# Editing a minibinder against a flavodoxin domain-containing protein

The target is a flavodoxin domain-containing protein from Sedimentibacter saalensis.

Target sequence: MKTLIVYYSAYRKNTEKIAECMAGQFCGDLVHAKDYNENDVNNYELVGFGSGVYNQKMHPSIFKAIEKSNLQNKNTFVFSTSAVGIKKYNNDAIKLLLDKNAKVVGSFSCRGFFTTKILDIFGGTAKGHPNNVDFQNAEKFAEKIMKEIN

Starting binder, the first baseline: NSPAQRARNMREIAKKLPQIGKLMEQTEAVNARKDELSRQMSPIEDQDEKSDEARAELADLQRQDDVLLDQADSFLQQILVLAAQEEDLQQQ

Folding the sequences together gives this model.
């Protein structure tokens, strides 16, 4: 199954590491959202969209990538990394995919290290994440998608 | 920033640090409980064919995990509000 993973990842590369782990499992291709072209999805059977969570939202570039793409009847999934690793912040991207008549076949989230100047006093949040368990869970998520799509 | 304003800002920051620290400790306790739930769920999730009792147990564990995720998210949002207030005071 030919897979493309479109991601936005910032300085700490939490989302990039998860995207790389999933791409390894899918034997798929990676593209950073800044380099993504809307016609890239035409060559793929499965397309993933992922970023960190900023102010309770995924990165704007992910929404822009979805908006400009023809995803009708495309198999898609959404993933994110955040201090808590909670899937509810994937929901706006999922809603946009459904509005574009995409098939949403999965949603994934895990913890990723986050800090600010003040939070550094306490060693940041989600220290050490993503970790090996997070990578194993990302691989299991990819395996589940592949089994469900056949 | 004047010396008097910097001193007031430092006092406000100092008042909030214990509160942030407590929220961080509560978050770590929630994460530890979630790790325990994950260990309980994993063997049930790995079963190829599940009884009605196994399905019910997994659903209950998943519900507990969802509650813990919401608690952790609430603690994080409170931490971020407090941290943003500290950042604003430092910019004065």
């Amino acid at each position: 199954m030919k897979t493309l993973i479109v991601y936005y990842s910032a300085y700490r590369k939490n989302t990039e590491k998860i995207a790389e782990c999933m791409a390894g499992q899918f034997c798929g291709d990676l593209v950073h959202a800044k380099d993504y072209n809307e016609n890239d999805v035409n060559n793929y059977e499965l397309v993933g969209f992922g970023s960190g969570v900023y102010n309770q939202k995924m990165h704007p570039s992910i929404f822009k990538a979805i908006e400009k793409s023809n995803l009708q009847n495309k198999n898609t999934f959404v993933f994110s990394t955040s201090a808590v690793g909670i899937k509810k912040y994937n929901n706006d991207a999922i809603k946009l995919l459904l509005d574009k008549n995409a098939k949403v076949v999965g949603s994934f989230s895990c913890r990723g290290f986050f800090t600010t100047k003040i939070l550094d006093i306490f060693g940041g949040t989600a220290k050490g994440h993503p970790n090996n368990v997070d990578f194993q869970n990302a691989e299991k998520f990819a395996e589940k998608i592949m089994k469900e799509i056949n | 920033n004047s010396p008097a304003q910097r001193a007031r800002n430092m006092r406000e920051i100092a008042k909030k640090l214990p509160q942030i620290g407590k929220l961080m400790e509560q978050t770590e306790a929630v994460n530890a409980r979630k790790d325990e739930l994950s260990r309980q769920m994993s063997p049930i999730e790995d079963q190829d064919e599940k009884s009605d009792e196994a399905r019910a147990e997994l659903a209950d564990l998943q519900r507990q995990d969802d509650v813990l995720l919401d608690q952790a998210d609430s603690f994080l949002q409170q931490i971020l509000v407090l941290a943003a207030q500290e950042e604003d005071l430092q910019q004065q």

All structures and binding changes here are computed predictions, not laboratory measurements.

## The surfaces around target Ile86 and Phe122

Problem: What happens with phenylalanine in place of Leu69, glycine in place of Asp73 and isoleucine in place of Leu76, all on the binder's second helix?

Solution: The variant ranks far worse and is dropped. It has no reliable pose to inspect. Glycine cannot reproduce Asp73's salt bridge to target Lys88 or hydrogen bond to target Tyr89, a plausible cause, though the other edits may contribute.

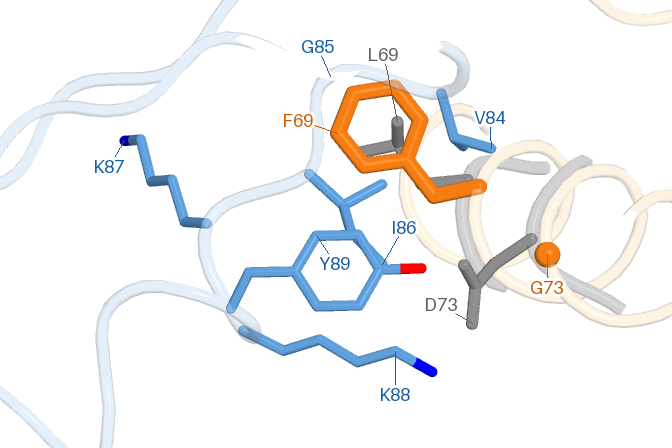
Glycine in place of Asp73 and phenylalanine in place of Leu69 (old side chains gray, new orange), with target Val84 through Tyr89 in blue. In every panel, a dashed line is a polar contact in that particular model; the text follows the consensus of the predictions, so the two can differ.

Problem: How does asparagine fare in place of Met24, on the binder's first helix?

Solution: Binding is predicted to be weaker, so methionine stays. Met24 rests against target Phe122 and Thr125, whereas asparagine only grazes Phe122. A short polar amide probably suits this aromatic surface poorly.

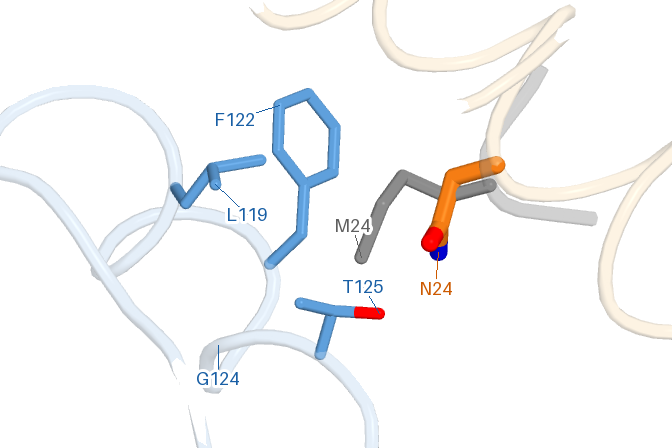
Asparagine in place of Met24, with target Phe122 and Thr125.

Problem: What if the binder has valine in place of Ile20, glutamate in place of Asp73 and threonine in place of Ile79?

Solution: This variant ranks worse, and the baseline stands. Val20 and Glu73 keep the old contacts, but Thr79 nearly loses target Leu119. Reduced hydrophobic packing may be responsible, although no edit is isolated.

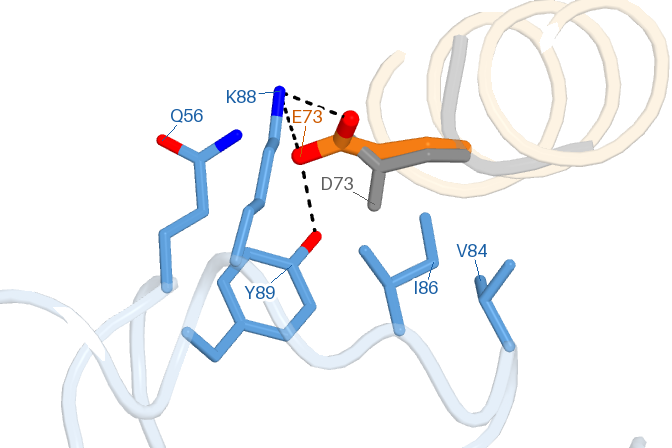
Glutamate in place of Asp73, with target Ile86, Lys88 and Tyr89.

Problem: What does lysine in place of binder Glu86 do?

Solution: It is predicted to be neutral and is not kept. Both side chains lie against target Ile118, suggesting that charge matters little here.

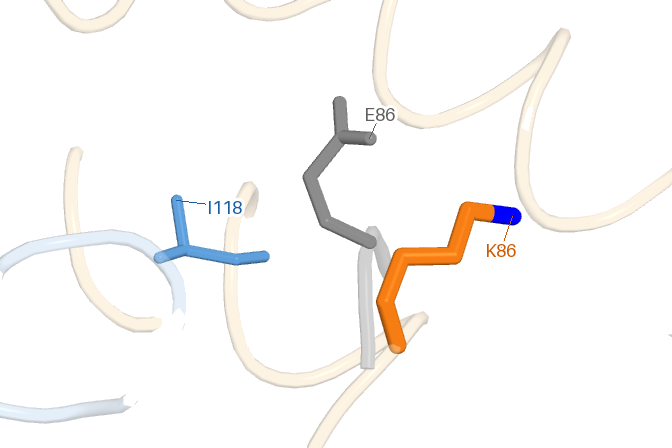
Lysine in place of Glu86, with target Ile118.

Problem: How does the binder respond to serine in place of both Asp35 and Asp73, with methionine in place of Gln77?

Solution: It is expected to be a far weaker binder, so the edits are discarded. The variant cannot be placed confidently on the target. Asp35 has no stable contact in the baseline, so the likelier costs are Asp73's salt bridge and Gln77's hydrogen bond to target Gln56.

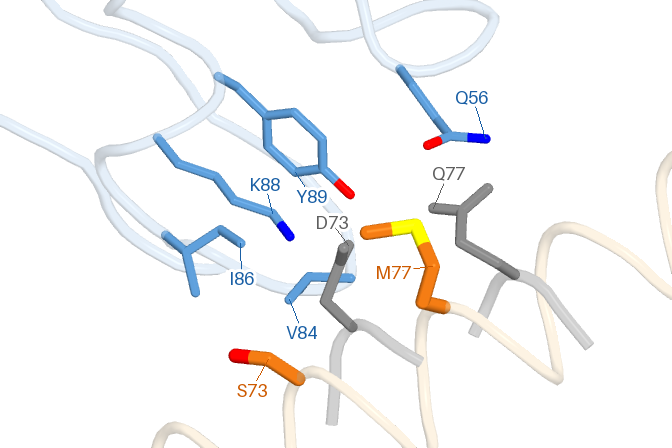
Serine in place of Asp73 and methionine in place of Gln77, with target Gln56, Lys88 and Tyr89.

Problem: What follows from alanine in place of binder Leu69?

Solution: The variant is predicted to bind more tightly and becomes the baseline. Alanine still touches target Ile86, but the binder shifts. Its Asp70 gains a salt bridge to target Lys88, and its Asp73 takes over from Gln77 in hydrogen bonding to target Gln56. Some packing on target Val84 and Thr125 is lost. The smaller side chain may let the polar groups settle more favorably.

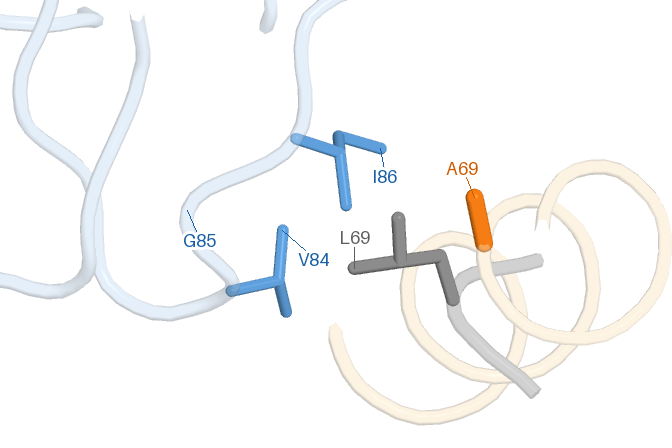
Alanine in place of Leu69, with target Val84, Gly85 and Ile86.

Problem: What about tryptophan in place of binder Leu76?

Solution: This edit is expected to enhance affinity and is carried forward. Like leucine, tryptophan touches target Ala83 and Val84, but it also reaches Phe114, Leu119 and Thr125. The pose shifts, separating binder Ile79 from target Leu119 and binder Leu80 from target Phe114. The broad indole ring apparently more than compensates by spanning this mostly nonpolar patch.

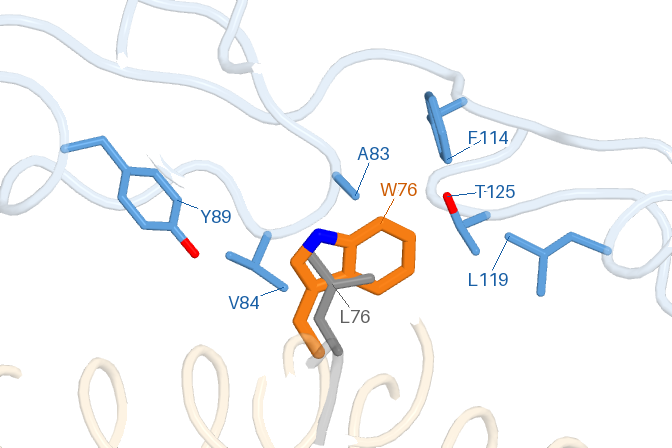
Tryptophan in place of Leu76, with target Ala83, Val84, Phe114, Leu119 and Thr125.

## Target Arg111 and the interface edges

Problem: How does aspartate in place of binder Glu28 compare?

Solution: It ranks about the same, and glutamate stays. The shorter acid loses the salt bridge to target Arg111, but binder Asp35 forms one instead, which may offset the loss.

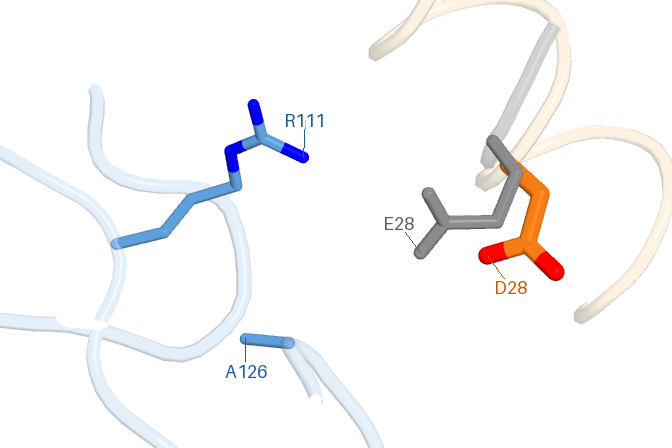
Aspartate in place of Glu28, with target Arg111 and Ala126.

Problem: What if the binder carries glutamine in place of Glu28, glycine in place of Lys34 and tyrosine in place of Ser42?

Solution: The combination is predicted to be deleterious and is dropped. Binder Asp35 again takes over the bridge to target Arg111. Gly34 loses a faint contact with target Ile86, while position 42 trades a light touch on target Lys140 for a hydrogen bond to target Asn137. Glycine may destabilize the helix, but the contacts give no clear explanation.

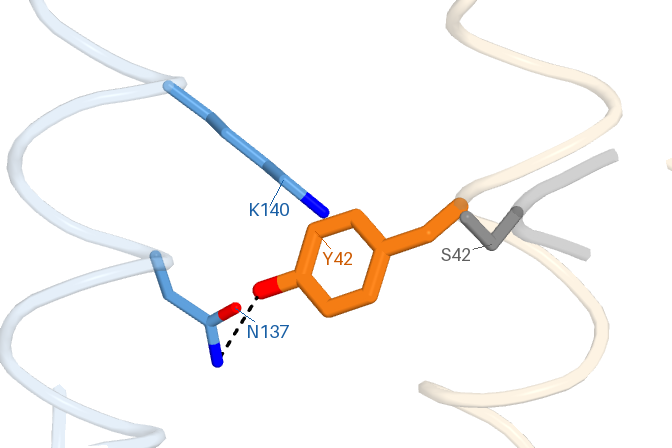
Tyrosine in place of Ser42, with target Asn137 and Lys140.

Problem: What is the effect of serine in place of binder Glu87?

Solution: Predicted binding is essentially unchanged, and the baseline stands. Glutamate only brushes target Thr116, Lys117 and Ile118, and serine makes no lasting contact. Binder Glu86 also leaves target Ile118. These edge contacts seem to contribute little.

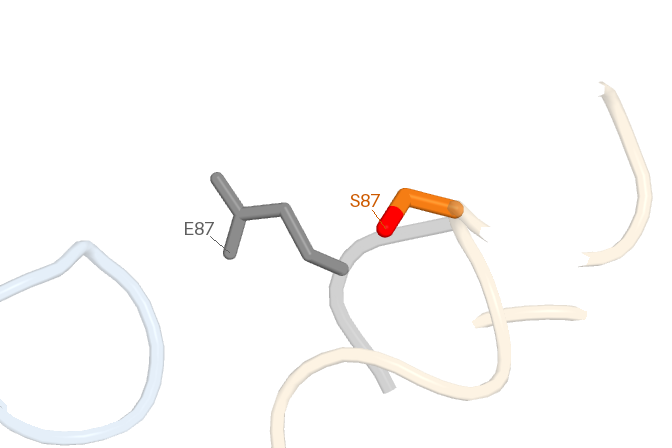
Serine in place of Glu87, with the old binder laid onto the new pose and no target residue near enough to draw.

Problem: How does valine in place of binder Asn31 fare?

Solution: It is predicted to be beneficial and joins the baseline. Both residues lie against target Arg111, but valine may better suit arginine's hydrocarbon stem. Elsewhere, binder Lys34 now packs against target Ile86, and binder Ile79 and Leu80 regain target Leu119 and Phe114, respectively.

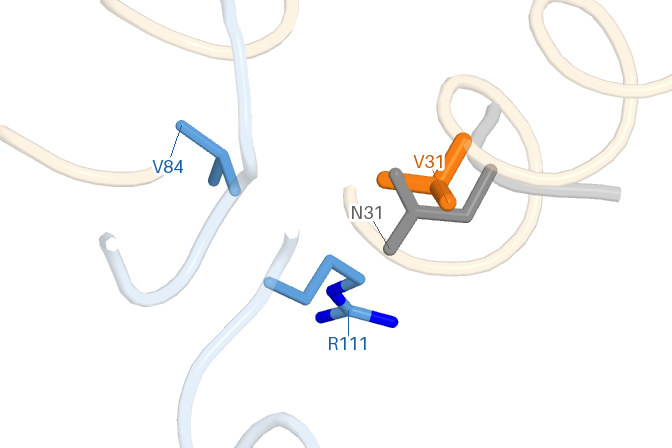
Valine in place of Asn31, with target Val84 and Arg111.

## The target stretch from Lys117 to Phe122

Problem: What happens to the binder with valine in place of Leu17, tryptophan in place of Gly21 and histidine in place of Gln77?

Solution: It ranks about level with the baseline, which is retained. Trp21 packs against target Phe122, which glycine only grazes, and His77 adds a hydrogen bond to target Gln56. However, Val17 loses target Ile121, and binder Glu87 loses its current contacts with target Lys117 and Ile118. Gains and losses may cancel.

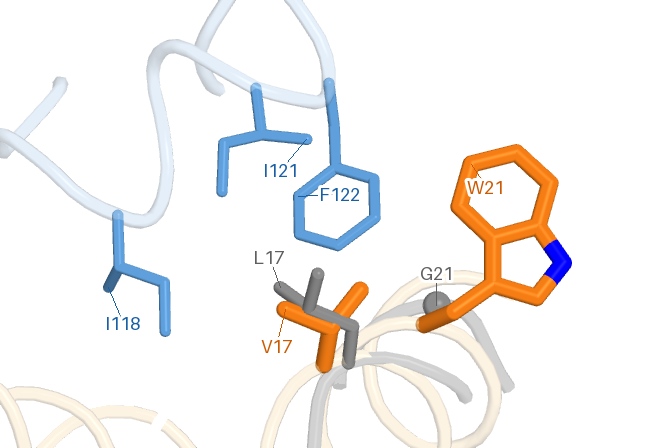
Valine in place of Leu17 and tryptophan in place of Gly21, with target Ile118, Ile121 and Phe122.

Problem: What does asparagine in place of binder Gln91 do?

Solution: The edit is predicted to be neutral and is set aside. Neither amide holds a steady target contact, probably explaining the indifference.

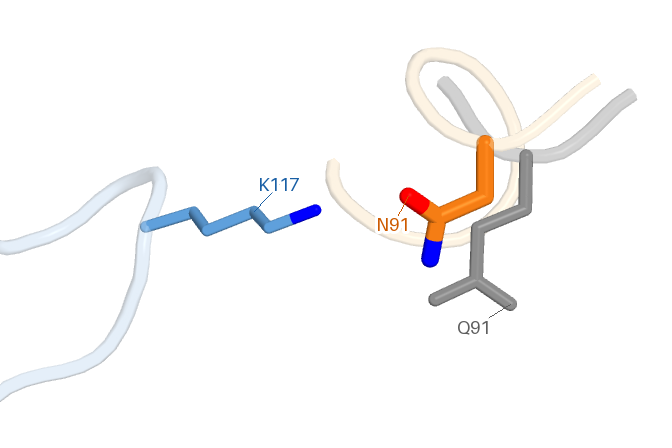
Asparagine in place of Gln91, with target Lys117.

Problem: What if the binder combines leucine in place of Met24, serine in place of Glu86 and asparagine in place of Gln91?

Solution: This variant is expected to be a stronger binder, and all three edits enter the baseline. The contacts do not explain why: position 24 still meets target Phe122, position 86 still meets target Ile118, and position 91 remains free. Leucine might offer a less flexible hydrophobic fit, but it is never tested alone.

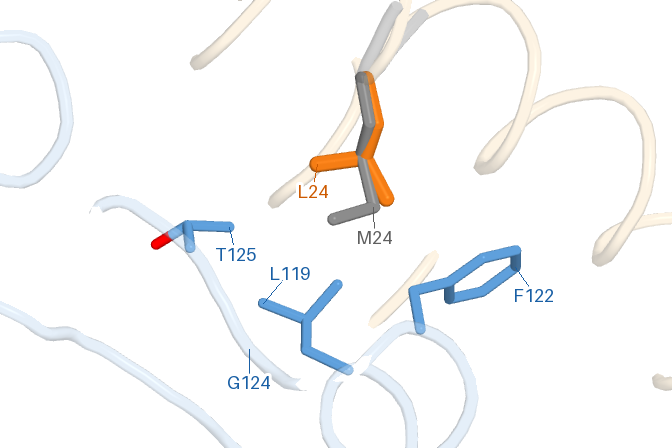
Leucine in place of Met24, with target Leu119, Phe122 and Thr125.

## Around target Lys88 and Val84

Problem: How does asparagine in place of binder Asp70 compare?

Solution: Expected affinity is about the same, and aspartate stays. The salt bridge to target Lys88 becomes a hydrogen bond, suggesting that a neutral polar partner suffices here.

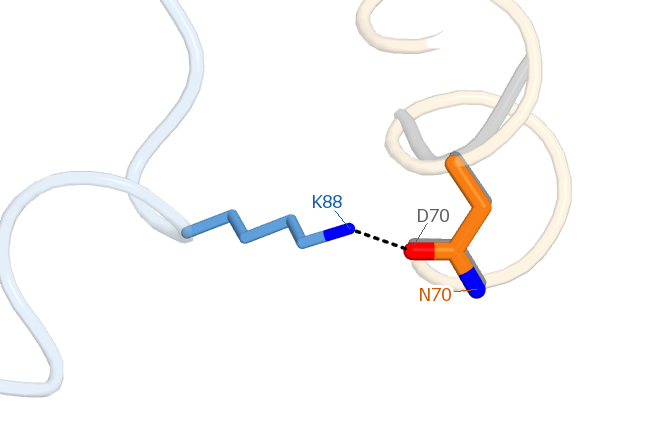
Asparagine in place of Asp70, with target Lys88.

Problem: What follows when the binder has lysine in place of Leu17, proline in place of Ala72 and tyrosine in place of Trp76?

Solution: It is predicted to bind far more weakly, and the edits are dropped. Lys17 scarcely reaches leucine's partners, target Ile121 and Phe122. Tyr76 loses target Phe114, and binder Ala69 loses target Ile86. Pro72 still touches target Val84 but may distort the helix. Any of the edits could contribute.

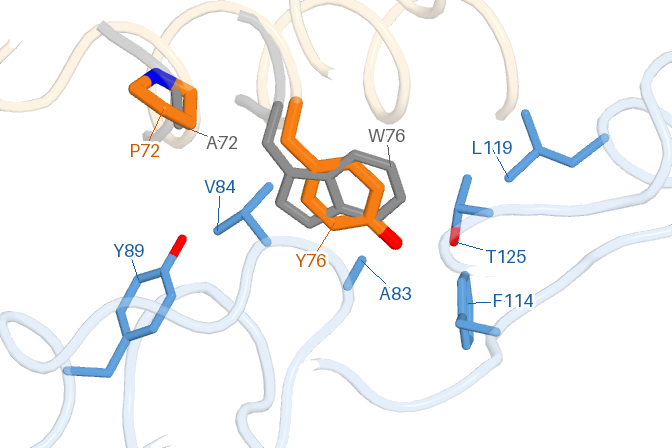
Tyrosine in place of Trp76 and proline in place of Ala72, with target Ala83, Val84 and Phe114.

## The interface as a whole

The best design ranks far better than the start and has a confidently predicted interface. It carries Leu24, Val31, Ala69, Trp76, Ser86 and Asn91.

Final binder sequence: NSPAQRARNMREIAKKLPQIGKLLEQTEAVVARKDELSRQMSPIEDQDEKSDEARAELADLQRQDDVLADQADSFWQQILVLAAQSEDLQNQ

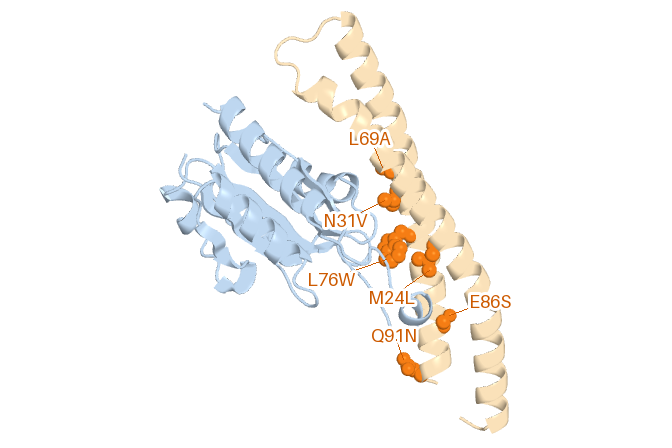
The final complex, with the target pale blue, the binder pale orange and side chains that differ from the start as orange spheres.

The predictions favor a binder with tryptophan at 76 spanning target Ala83, Val84, Phe114 and Thr125, a small alanine at 69 beside target Ile86, and valine at 31 against target Arg111. Each is supported by a single-edit variant. Nonpolar side chains at binder positions 17, 20 and 24 cover target Phe122, while those at 79 and 80 meet target Leu119 and Phe114.

Binder Asp73 appears to anchor the polar contacts with target Gln56, Lys88 and Tyr89, although it is only ever replaced alongside other edits. Binder positions 28, 70, 86, 87 and 91 tolerate the single edits tried. The predictions disfavor a short polar residue at 24 and, less certainly, replacing Asp73, putting polar side chains at 17 or 79, or introducing glycine or proline within the helices.